# Fitting a minibinder to a MOSC domain, side chain by side chain

How does a small helical protein grip a surface made largely of loops and polar side chains? That is the problem posed by this site on a MOSC domain-containing protein from Pseudomonadota. Its arginines, glutamates and exposed backbone are comfortable in water, and a binder has to compensate for the water it displaces.

The target sequence: MQSLPHQSILAKLLAGPVGPGRLTWIGLRPSRKAPMLTPASALFVAGQGIEGDRYKTQRNGPRQVTLIAAEDLAAIASFMGRDVSPELLRRNLVTSRLNLNALKERRILIGEVVLEASGECAPCSQMEANLGPGGYNAVRGRGGLTARIITGGEVRLGDAIERVENWPPPAAT

The starting minibinder, 78 residues long: NRVVAELEQLPYTDEDFREDARNYVDLYRRIARYLSGEDPDDEAFLGATEADLEQTDQMMRNILEDAEDHNADQAEAQ

Backbone model:
């Protein structure tokens, strides 16, 4: 997000406190259709992806990590009238007490790892089939984020998750 | 839509990328037909907006980038 010199009130509102949250679940996709692995920790490799996850890139692709809030999973479950597990959405990380909307276009610190949000994780046509009628509508706008790994390292269940402050850098005044 | 054409013409080396692309192209086309009034009876997309179309386009662009990267890696592994 670019700085807004003459509308600093909006910039201050958007920079308002977020979290810290907690990492409550890690999922890895060994192949696209395989059941997910749910380890207690995972190695994040800068510019590439999570070790053991199917997603790999050598050109710093945008989907190295996917995140969804536990609160959004609960909302989706409520709208659908059924349990909705993170495996069903095939996301990598579940967070608690963290507003992922406030992390769009921001960097995220988890332990020593730094991520940069690259976009929303939109539902596909298969989502309706996977969740049943209304599944697409239940997920749209709350399906989580995709991110690139800026600084690698190990991520563990229970790690604090927080917005990296002062990024993007303010425009010169 | 140029990204749709690129995704449909890509010489995929990995079936998972082909399936992923197909699912998002299908989604894009259905939303587009709904919004244009060509298929107003597709109740799965009742209430869809231009934002849904834009998000789907972004996912298609992401898949294209990833599939091309994968193809380049496969060529190097020869």
């Amino acid at each position: 997000m670019q700085s807004l010199p003459h509308q600093s009130i909006l910039a201050k509102l958007l920079a308002g406190p977020v979290g810290p949250g907690r990492l409550t679940w890690i999922g890895l996709r060994p192949s696209r259709k395989a059941p997910m692995l749910t380890p207690a920790s995972a190695l994040f490799v800068a510019g590439q992806g999570i070790e053991g996850d199917r997603y790999k890139t050598q050109r710093n692709g945008p989907r190295q990590v996917t995140l969804i809030a536990a609160e959004d999973l609960a909302a989706i479950a409520s709208f659908m009238g059924r349990d909705v597990s993170p495996e069903l959405l095939r996301r990598n990380l579940v967070t608690s007490r963290l507003n992922l909307n406030a992390l769009k276009e921001r960097r995220i610190l988890i332990g020593e790892v730094v991520l940069e949000a690259s976009g929303e994780c939109a539902p596909c046509s298969q989502m309706e089939a996977n969740l049943g009628p209304g599944g697409y509508n239940a997920v749209r706008g709350r399906g989580g984020l995709t991110a690139r790994i800026i600084t690698g390292g190990e991520v563990r269940l229970g790690d604090a998750i927080e917005r990296v402050e002062n990024w993007p850098p303010p425009a010169a005044t | 839509n140029r990204v749709v054409a690129e995704l449909e013409q890509l010489p995929y080396t990995d079936e998972d990328f082909r399936e992923d692309a197909r699912n998002y192209v299908d989604l894009y086309r259905r939303i587009a037909r709904y919004l244009s009034g060509e298929d107003p009876d597709d109740e799965a997309f009742l209430g869809a907006t231009e934002a849904d179309l834009e998000q789907t386009d972004q996912m298609m662009r992401n898949i294209l980038e990833d599939a091309e990267d994968h193809n380049a890696d496969q060529a190097e592994a020869q």

All structures and outcomes here are computed predictions, not measurements, and real binding may differ. Each trial mutates the baseline, meaning the best design so far, and is judged against it.

## Trial 1: Phe17Ser and Asn23Ser

Both mutations sit in the binder's second helix. Phe17 grazes the target's Arg32 and Arg63, while the backbone of Asn23 hydrogen-bonds to target Ser125. In a word, the prediction is neutral, and the baseline stays.

Ser17 has no lasting contact, and Ser23 only brushes target Ser125 and Gln126. Neither original side chain seems essential here, though new packing between binder Asp69 and target Thr57 could offset a loss.

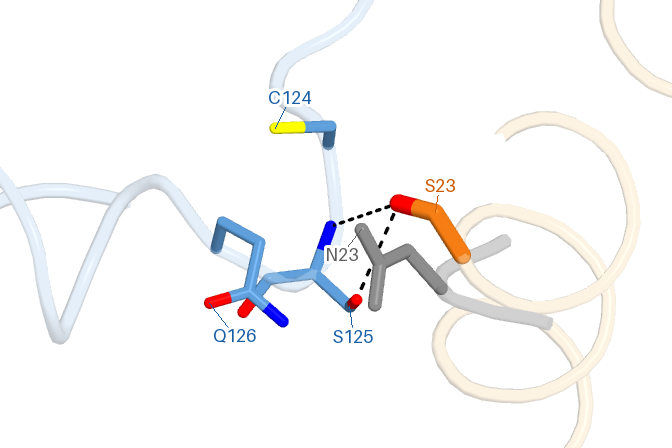
Asn23Ser beside target Cys124, Ser125 and Gln126, with the old side chain gray, the new one orange and target residues blue. In every panel, a dashed line is a polar contact in that particular model; a bond that most other predictions lack is treated as absent in the text.

## Trial 2: Leu46Ser and Asp66Val

Leu46, in a binder loop, lightly touches target Asn137. Asp66, in helix 3, packs against and hydrogen-bonds to target Tyr55 and forms a salt bridge with target Arg63. This variant is predicted to bind worse and is dropped.

It has no reliable modelled placement, so new contacts cannot be read. Valine can make neither of the aspartate's polar interactions, a likely cost, although Leu46Ser may contribute.

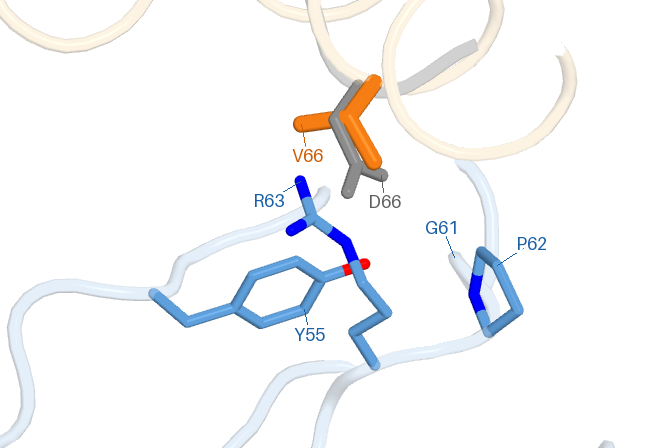
Asp66Val, overlaid on the baseline pose, with target Tyr55, Pro62 and Arg63.

## Trial 3: Asp20Ala and Asp69Glu

Asp20 in helix 2 forms salt bridges with target Arg32 and Arg63, and Asp69 in helix 3 pairs with target Arg59. The variant's predicted affinity sinks below the baseline.

Its position on the target is uncertain. Glutamate keeps its predecessor's charge while alanine erases it, which makes Asp20Ala the likelier cause, though the pair cannot be separated.

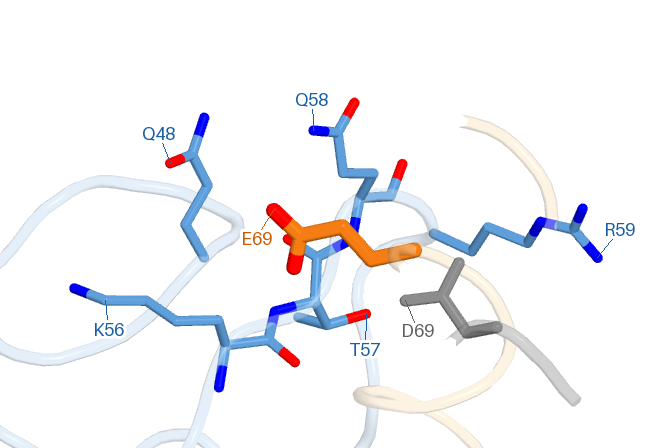
Asp69Glu, overlaid on the baseline pose, near target Lys56, Thr57, Gln58 and Arg59.

## Trial 4: Tyr24Ile and Glu65Asn

Tyr24 in helix 2 hydrogen-bonds to the backbone of target Ala122 and rests against Cys124. Glu65 in helix 3 skims target Arg59 and Pro62. With both mutations in place, the binder is expected to bind worse.

No dependable bound arrangement emerges. Isoleucine lacks both tyrosine's ring and its hydroxyl, which may explain the decline, but losing a negative charge at position 65 could also matter.

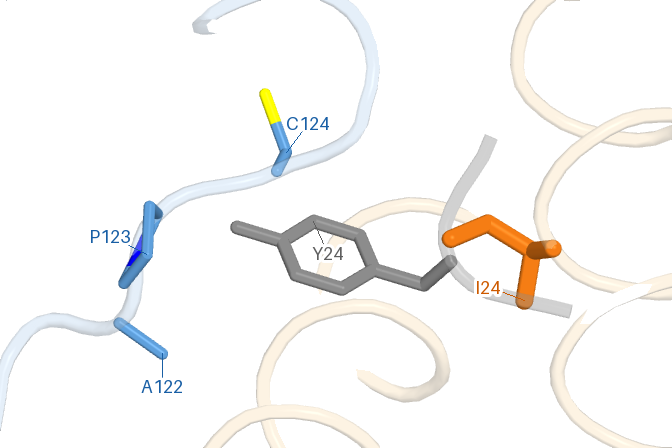
Tyr24Ile with target Ala122, Pro123 and Cys124.

## Trial 5: Leu27His

Leu27, in helix 2, lies against target Cys124, Ser125 and Tyr136. The computed verdict is neutral, so leucine stays.

Histidine still packs against Cys124 and Tyr136, and it hydrogen-bonds to Tyr136 and the Ser125 backbone. Meanwhile, binder Asp52 loses its own hydrogen bond to Tyr136. The gains may simply balance that loss and the cost of burying a polar ring.

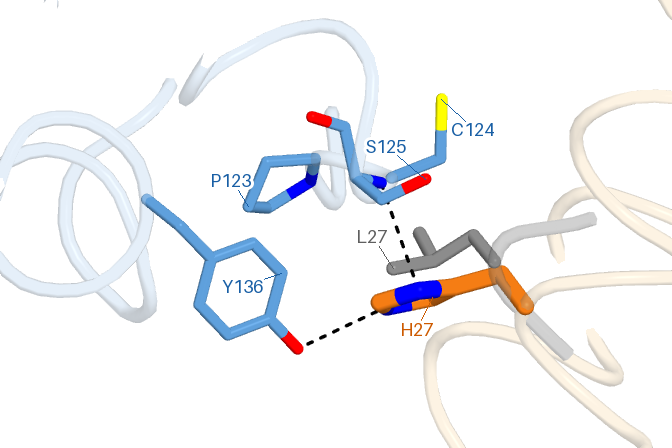
Leu27His among target Pro123, Cys124, Ser125 and Tyr136.

## Trial 6: Glu19Tyr and Asp20Tyr

Of these neighbors in helix 2, Glu19 has no persistent target contact, while Asp20 pairs with target Arg32 and Arg63. The modelled interface is weaker, and the baseline stands.

The variant cannot be placed with confidence. Trading acids for bulky neutral rings probably suits these arginines poorly. That agrees with trial 3, although neither trial changes Asp20 alone.

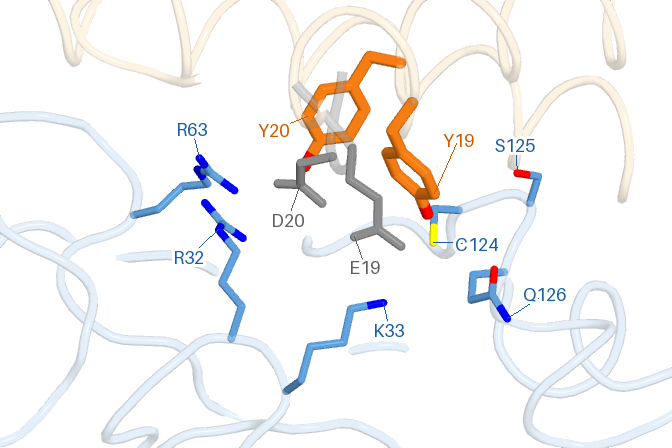
Glu19Tyr and Asp20Tyr, overlaid on the baseline pose, with target Arg32, Lys33, Arg63 and Cys124 through Gln126.

## Trial 7: Leu27Thr

Here a smaller, polar side chain replaces the leucine that touches target Cys124, Ser125 and Tyr136. Predicted affinity rises far above the baseline, and Leu27Thr is carried forward.

Thr27 keeps the Cys124 contact and hydrogen-bonds to both the backbone and side chain of Ser125. Binder Asn23, Tyr24 and Phe45 gain packing against target Cys124, Ala122 and Ser125, respectively, although Asp52 again loses its bond to target Tyr136. Histidine also reaches the Ser125 backbone without benefit, so threonine's advantage probably lies in its bond to the serine side chain and a compact shape that lets its neighbors settle closer.

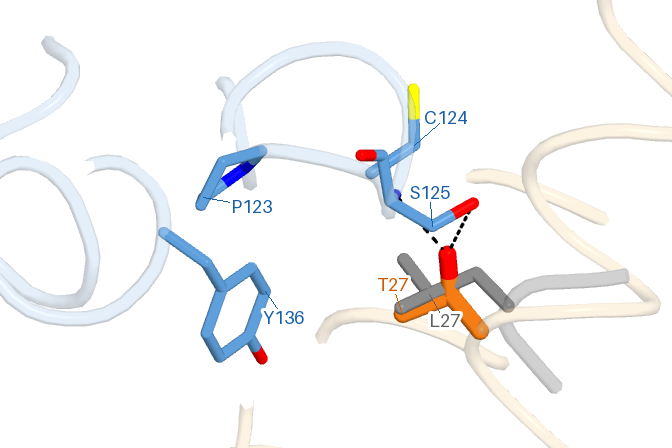
Leu27Thr among target Pro123, Cys124, Ser125 and Tyr136.

## Trial 8: Asn62Phe and Asp69Asn

In helix 3 of the new baseline, Asn62 rests on target Pro62 and Arg63. Asp69 hydrogen-bonds along the target loop from Thr57 to Arg59 and forms a salt bridge with Arg59. In a word, the prediction is better, and both mutations join the baseline.

Phe62 keeps the old contacts and extends to target Ser118 and Gly119, while Asn69 retains only packing against Arg59. The ring's broader coverage plausibly outweighs the lost polar bonds, but neither mutation is tested alone.

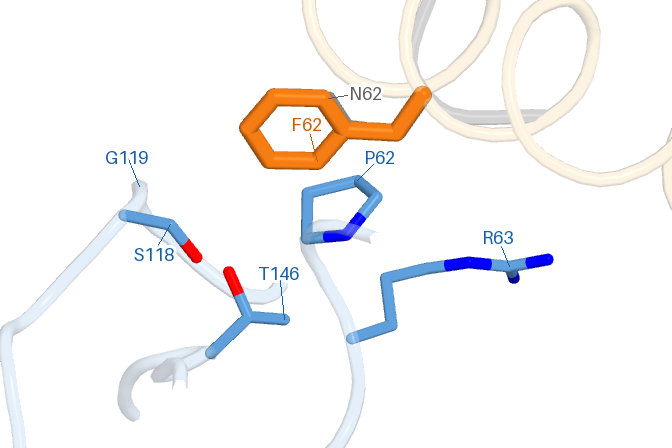
Asn62Phe with target Pro62, Arg63, Ser118, Gly119 and Thr146.

## Trial 9: Gln55Ala and Phe62Asp

Gln55 in helix 3 leans on target Glu120, and Phe62 spans target Pro62, Arg63, Ser118 and Gly119. This variant is predicted to bind worse and is set aside.

Ala55 scarcely reaches target Glu120 and Ala122, and Asp62 loses Ser118 and Gly119. Reduced packing at either position could be responsible. Notably, Asp62 forms no salt bridge with Arg63, so merely placing an acid near an arginine seems insufficient.

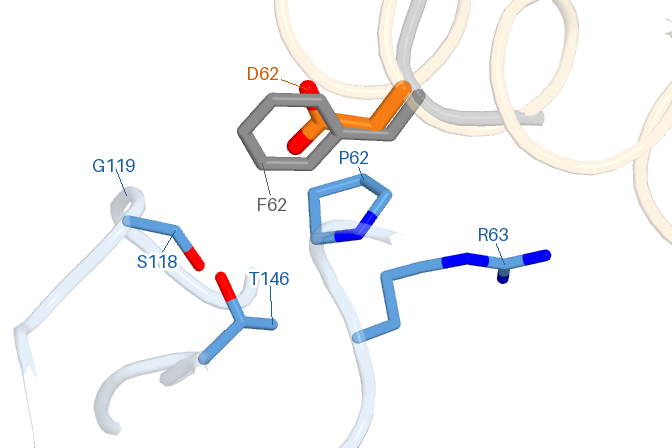
Phe62Asp with target Pro62, Arg63, Ser118, Gly119 and Thr146.

## Trial 10: Ala44Ile

Ala44, in the loop between binder helices 2 and 3, touches target Glu128. Predicted affinity stays about level with the baseline, which keeps alanine.

Isoleucine holds the Glu128 contact and also reaches target Tyr136. A larger hydrocarbon is a reasonable partner for an aromatic ring, but the extra contact apparently adds little on its own.

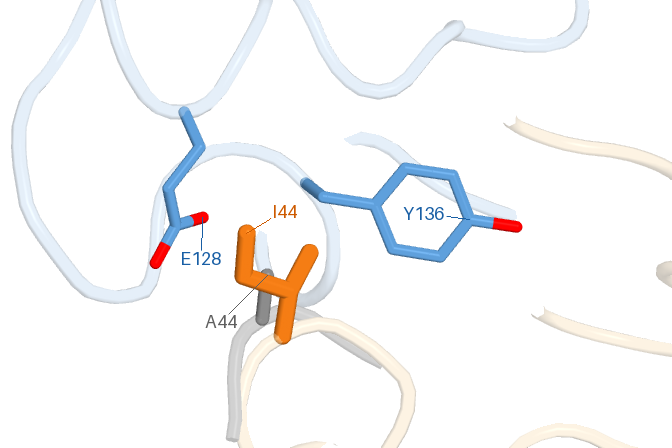
Ala44Ile beside target Glu128 and Tyr136.

## Trial 11: Asp26Glu and Asn69Trp

Asp26 in helix 2 hydrogen-bonds to target Ser125, and Asn69 lies against target Arg59. With these mutations, the binder is expected to hold the target less well.

Glu26 preserves the hydrogen bond and adds packing against Ser125, whereas Trp69 makes only glancing contact with Arg59. The large ring may fit this loop poorly, though a cost from the longer glutamate cannot be excluded.

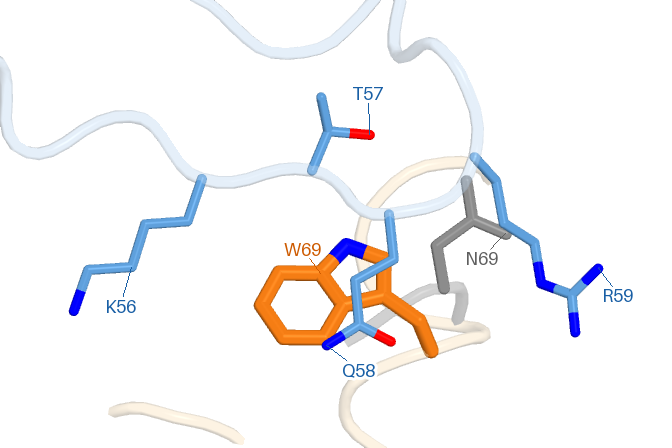
Asn69Trp near target Lys56, Thr57, Gln58 and Arg59.

## Trial 12: Ala44Met and Gln55Ile

Binder Ala44 and Gln55 contact target Glu128 and Glu120, respectively. The short version of this prediction is neutral, and neither mutation is kept.

Met44 touches target Ser125 as well as Glu128, and Ile55 shifts to target Ala122. Binder Gln58 and Met59 pick up target Gly119 and Cys121, but binder Phe45 loses Ser125. Packing seems to be redistributed without a net gain.

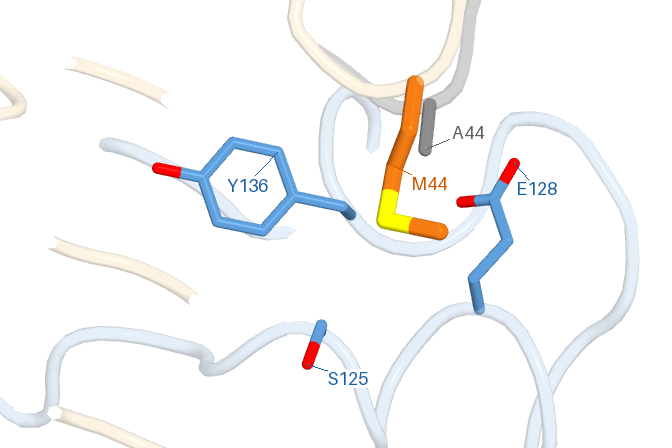
Ala44Met with target Ser125, Glu128 and Tyr136.

## Trial 13: Phe45Leu and Met59Arg

Phe45 in the binder loop covers target Ser125 and Tyr136, while Met59 in helix 3 sits on target Ala122. Computed affinity falls far below the baseline.

Leu45 retains only Tyr136. The new arginine touches target Cys121 but lies close to target Arg63, where like charges probably repel. Binder Tyr24, Thr27 and Leu46 also lose interactions, including the threonine's bond to the Ser125 side chain. Either mutation could contribute to this wider loosening.

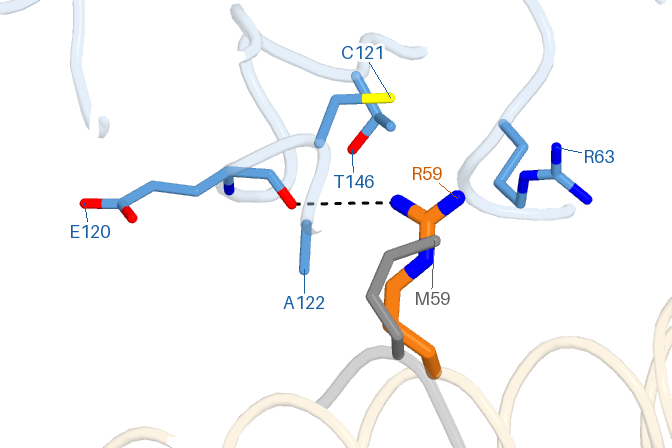
Met59Arg with target Arg63, Glu120, Cys121, Ala122 and Thr146.

## Trial 14: Ile63Glu and Asp73Ala

In helix 3, Ile63 grazes target Arg63, while Asp73 touches target Gln58 and forms a salt bridge with Arg59. With this pair in place, the binder is expected to bind worse.

Glu63 gains a salt bridge to target Arg63, but binder Asp20 loses its own and picks up target Arg54. Ala73 hardly reaches its former partners. The new acid may just compete for an arginine already engaged, while the alanine gives up a charge pair.

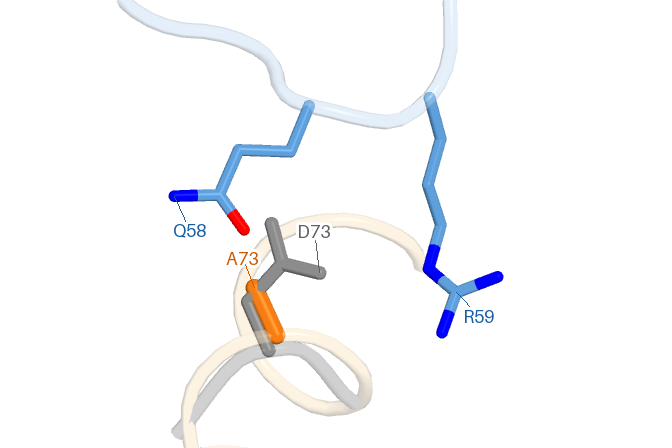
Asp73Ala beside target Gln58 and Arg59.

## Trial 15: Asp16Ile and Ala44Lys

Asp16 in helix 2 forms salt bridges with target Arg32 and Arg54, and Ala44 touches target Glu128. Summed up briefly, the prediction is far worse.

The binder shifts on the target. Ile16 keeps only packing against Arg32, and Lys44 finds no stable partner, not even Glu128. Binder Asp20, Phe45 and Leu46 lose interactions too. Removing the acid may release an anchor, though the lysine could share the blame.

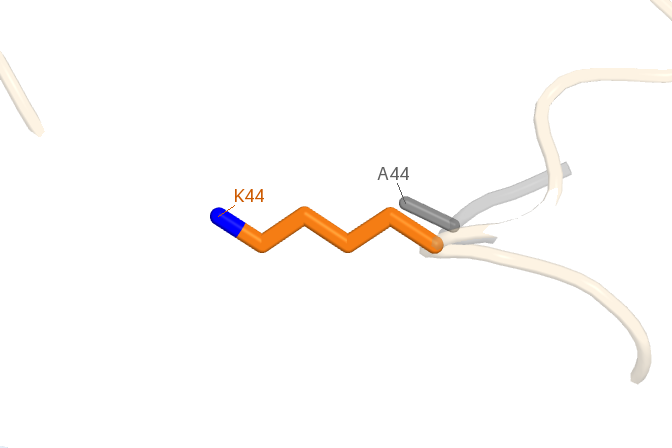
Ala44Lys, with the baseline binder overlaid on the new pose and no target residue near enough to draw.

## Trial 16: Asp16Ile and Gln55Met

Asp16, the partner of target Arg32 and Arg54, now changes alongside Gln55, which rests on target Glu120. This variant is predicted to bind far worse.

No trustworthy pose is available to inspect. Still, Asp16Ile accompanies a large decline with different companion mutations, strengthening the inference that the negative charge at position 16 matters.

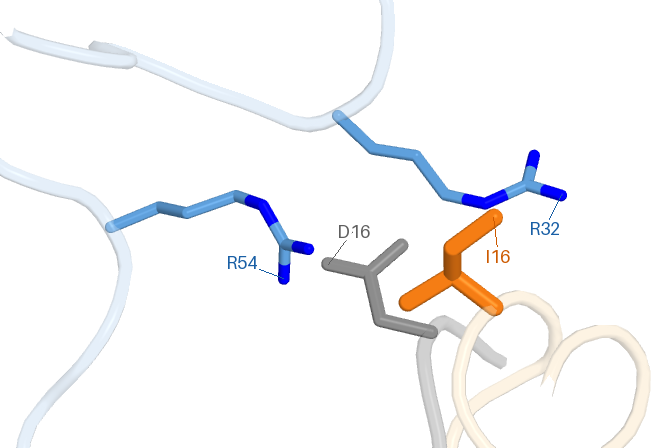
Asp16Ile, overlaid on the baseline pose, with target Arg32 and Arg54.

## Trial 17: Thr27Gln and Phe62Leu

Thr27 touches target Cys124 and hydrogen-bonds to Ser125, while Phe62 stretches from target Pro62 and Arg63 to Ser118 and Gly119. Predicted affinity drops far below the baseline.

Gln27 bonds to the backbone of target Pro123 and Ser125 but misses the serine side chain, and Leu62 no longer reaches Ser118 or Gly119. Either loss could matter, and new hydrogen bonds from binder Asp52 and Gln55 apparently do not compensate.

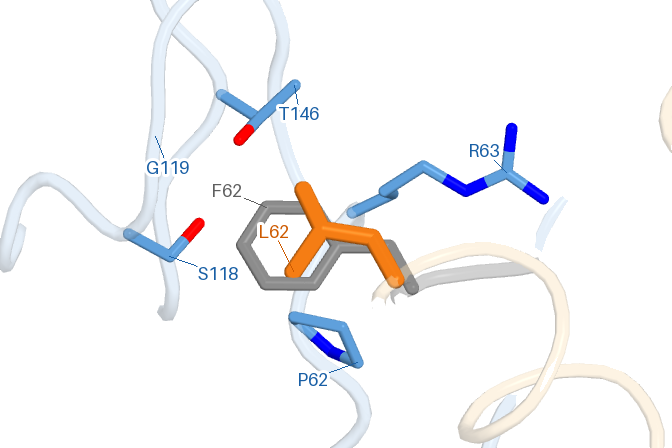
Phe62Leu with target Pro62, Arg63, Ser118, Gly119 and Thr146.

## Trial 18: Phe17Asp and Ala44Ile

Phe17 in helix 2 brushes target Arg63, and Ala44 in the loop touches target Glu128. With both mutations, the binder is expected to bind better, and both are kept.

Ile44 again adds target Tyr136, while Asp17 only skims Arg63. Binder Asp16 and His70 gain hydrogen bonds with target Arg32 and Lys56. Because Ala44Ile alone is neutral on the same baseline, the gain points to Phe17Asp, by itself or in combination. Its direct contacts do not explain this, though longer-range attraction to the arginines might.

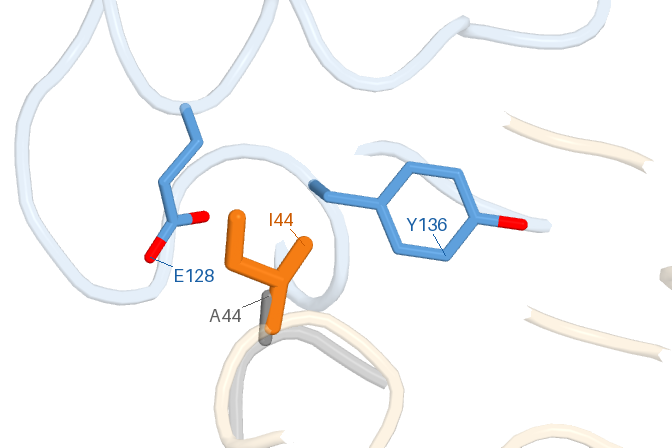
Ala44Ile next to target Glu128 and Tyr136.

## The resulting design

The trial 18 variant is the best overall and is predicted to bind far better than the start. It carries Phe17Asp, Leu27Thr, Ala44Ile, Asn62Phe and Asp69Asn.

Its sequence: NRVVAELEQLPYTDEDDREDARNYVDTYRRIARYLSGEDPDDEIFLGATEADLEQTDQMMRFILEDAENHNADQAEAQ

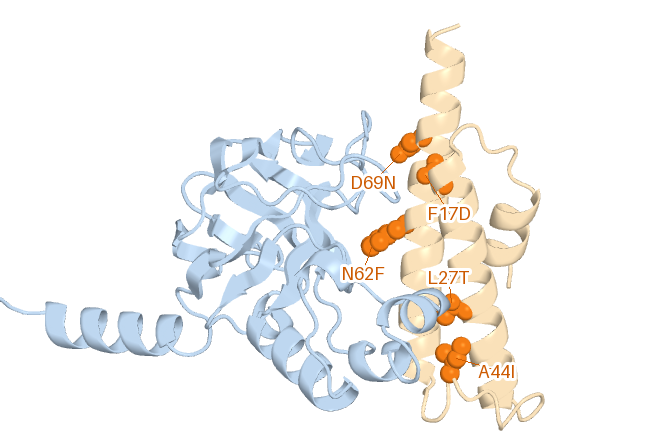
The whole final complex, with the target pale blue, the binder pale orange and side chains that differ from the start as orange spheres.

## What this target wants from a binder

The predictions favor well-placed acids facing the target's arginines. Binder Asp16 and Asp20 engage the cluster of Arg32, Arg54 and Arg63, with Asp17 nearby. Along helix 3, Asp52 pairs with target Arg140, Glu65 with Arg148, Asp66 with Arg63, and Asp73 and Glu76 with Arg59.

Against target Ala122 through Ser125, they favor close packing with precise hydrogen bonds. The clearest single preference is a small, hydroxyl-bearing threonine at binder position 27, supported by Tyr24, Asp26, Phe45 and Met59. At binder position 62, paired mutations suggest an aromatic ring large enough to reach target Ser118 and Gly119. Position 44 tolerates several nonpolar side chains.

The predictions disfavor variants that strip the acid from binder positions 16, 20, 66 or 73, shrink the aromatics at 24, 45 or 62, or put a positive charge beside target Arg63, although each warning rests on paired mutations. Adding acids indiscriminately is no remedy either, since a new salt bridge may only displace an existing one.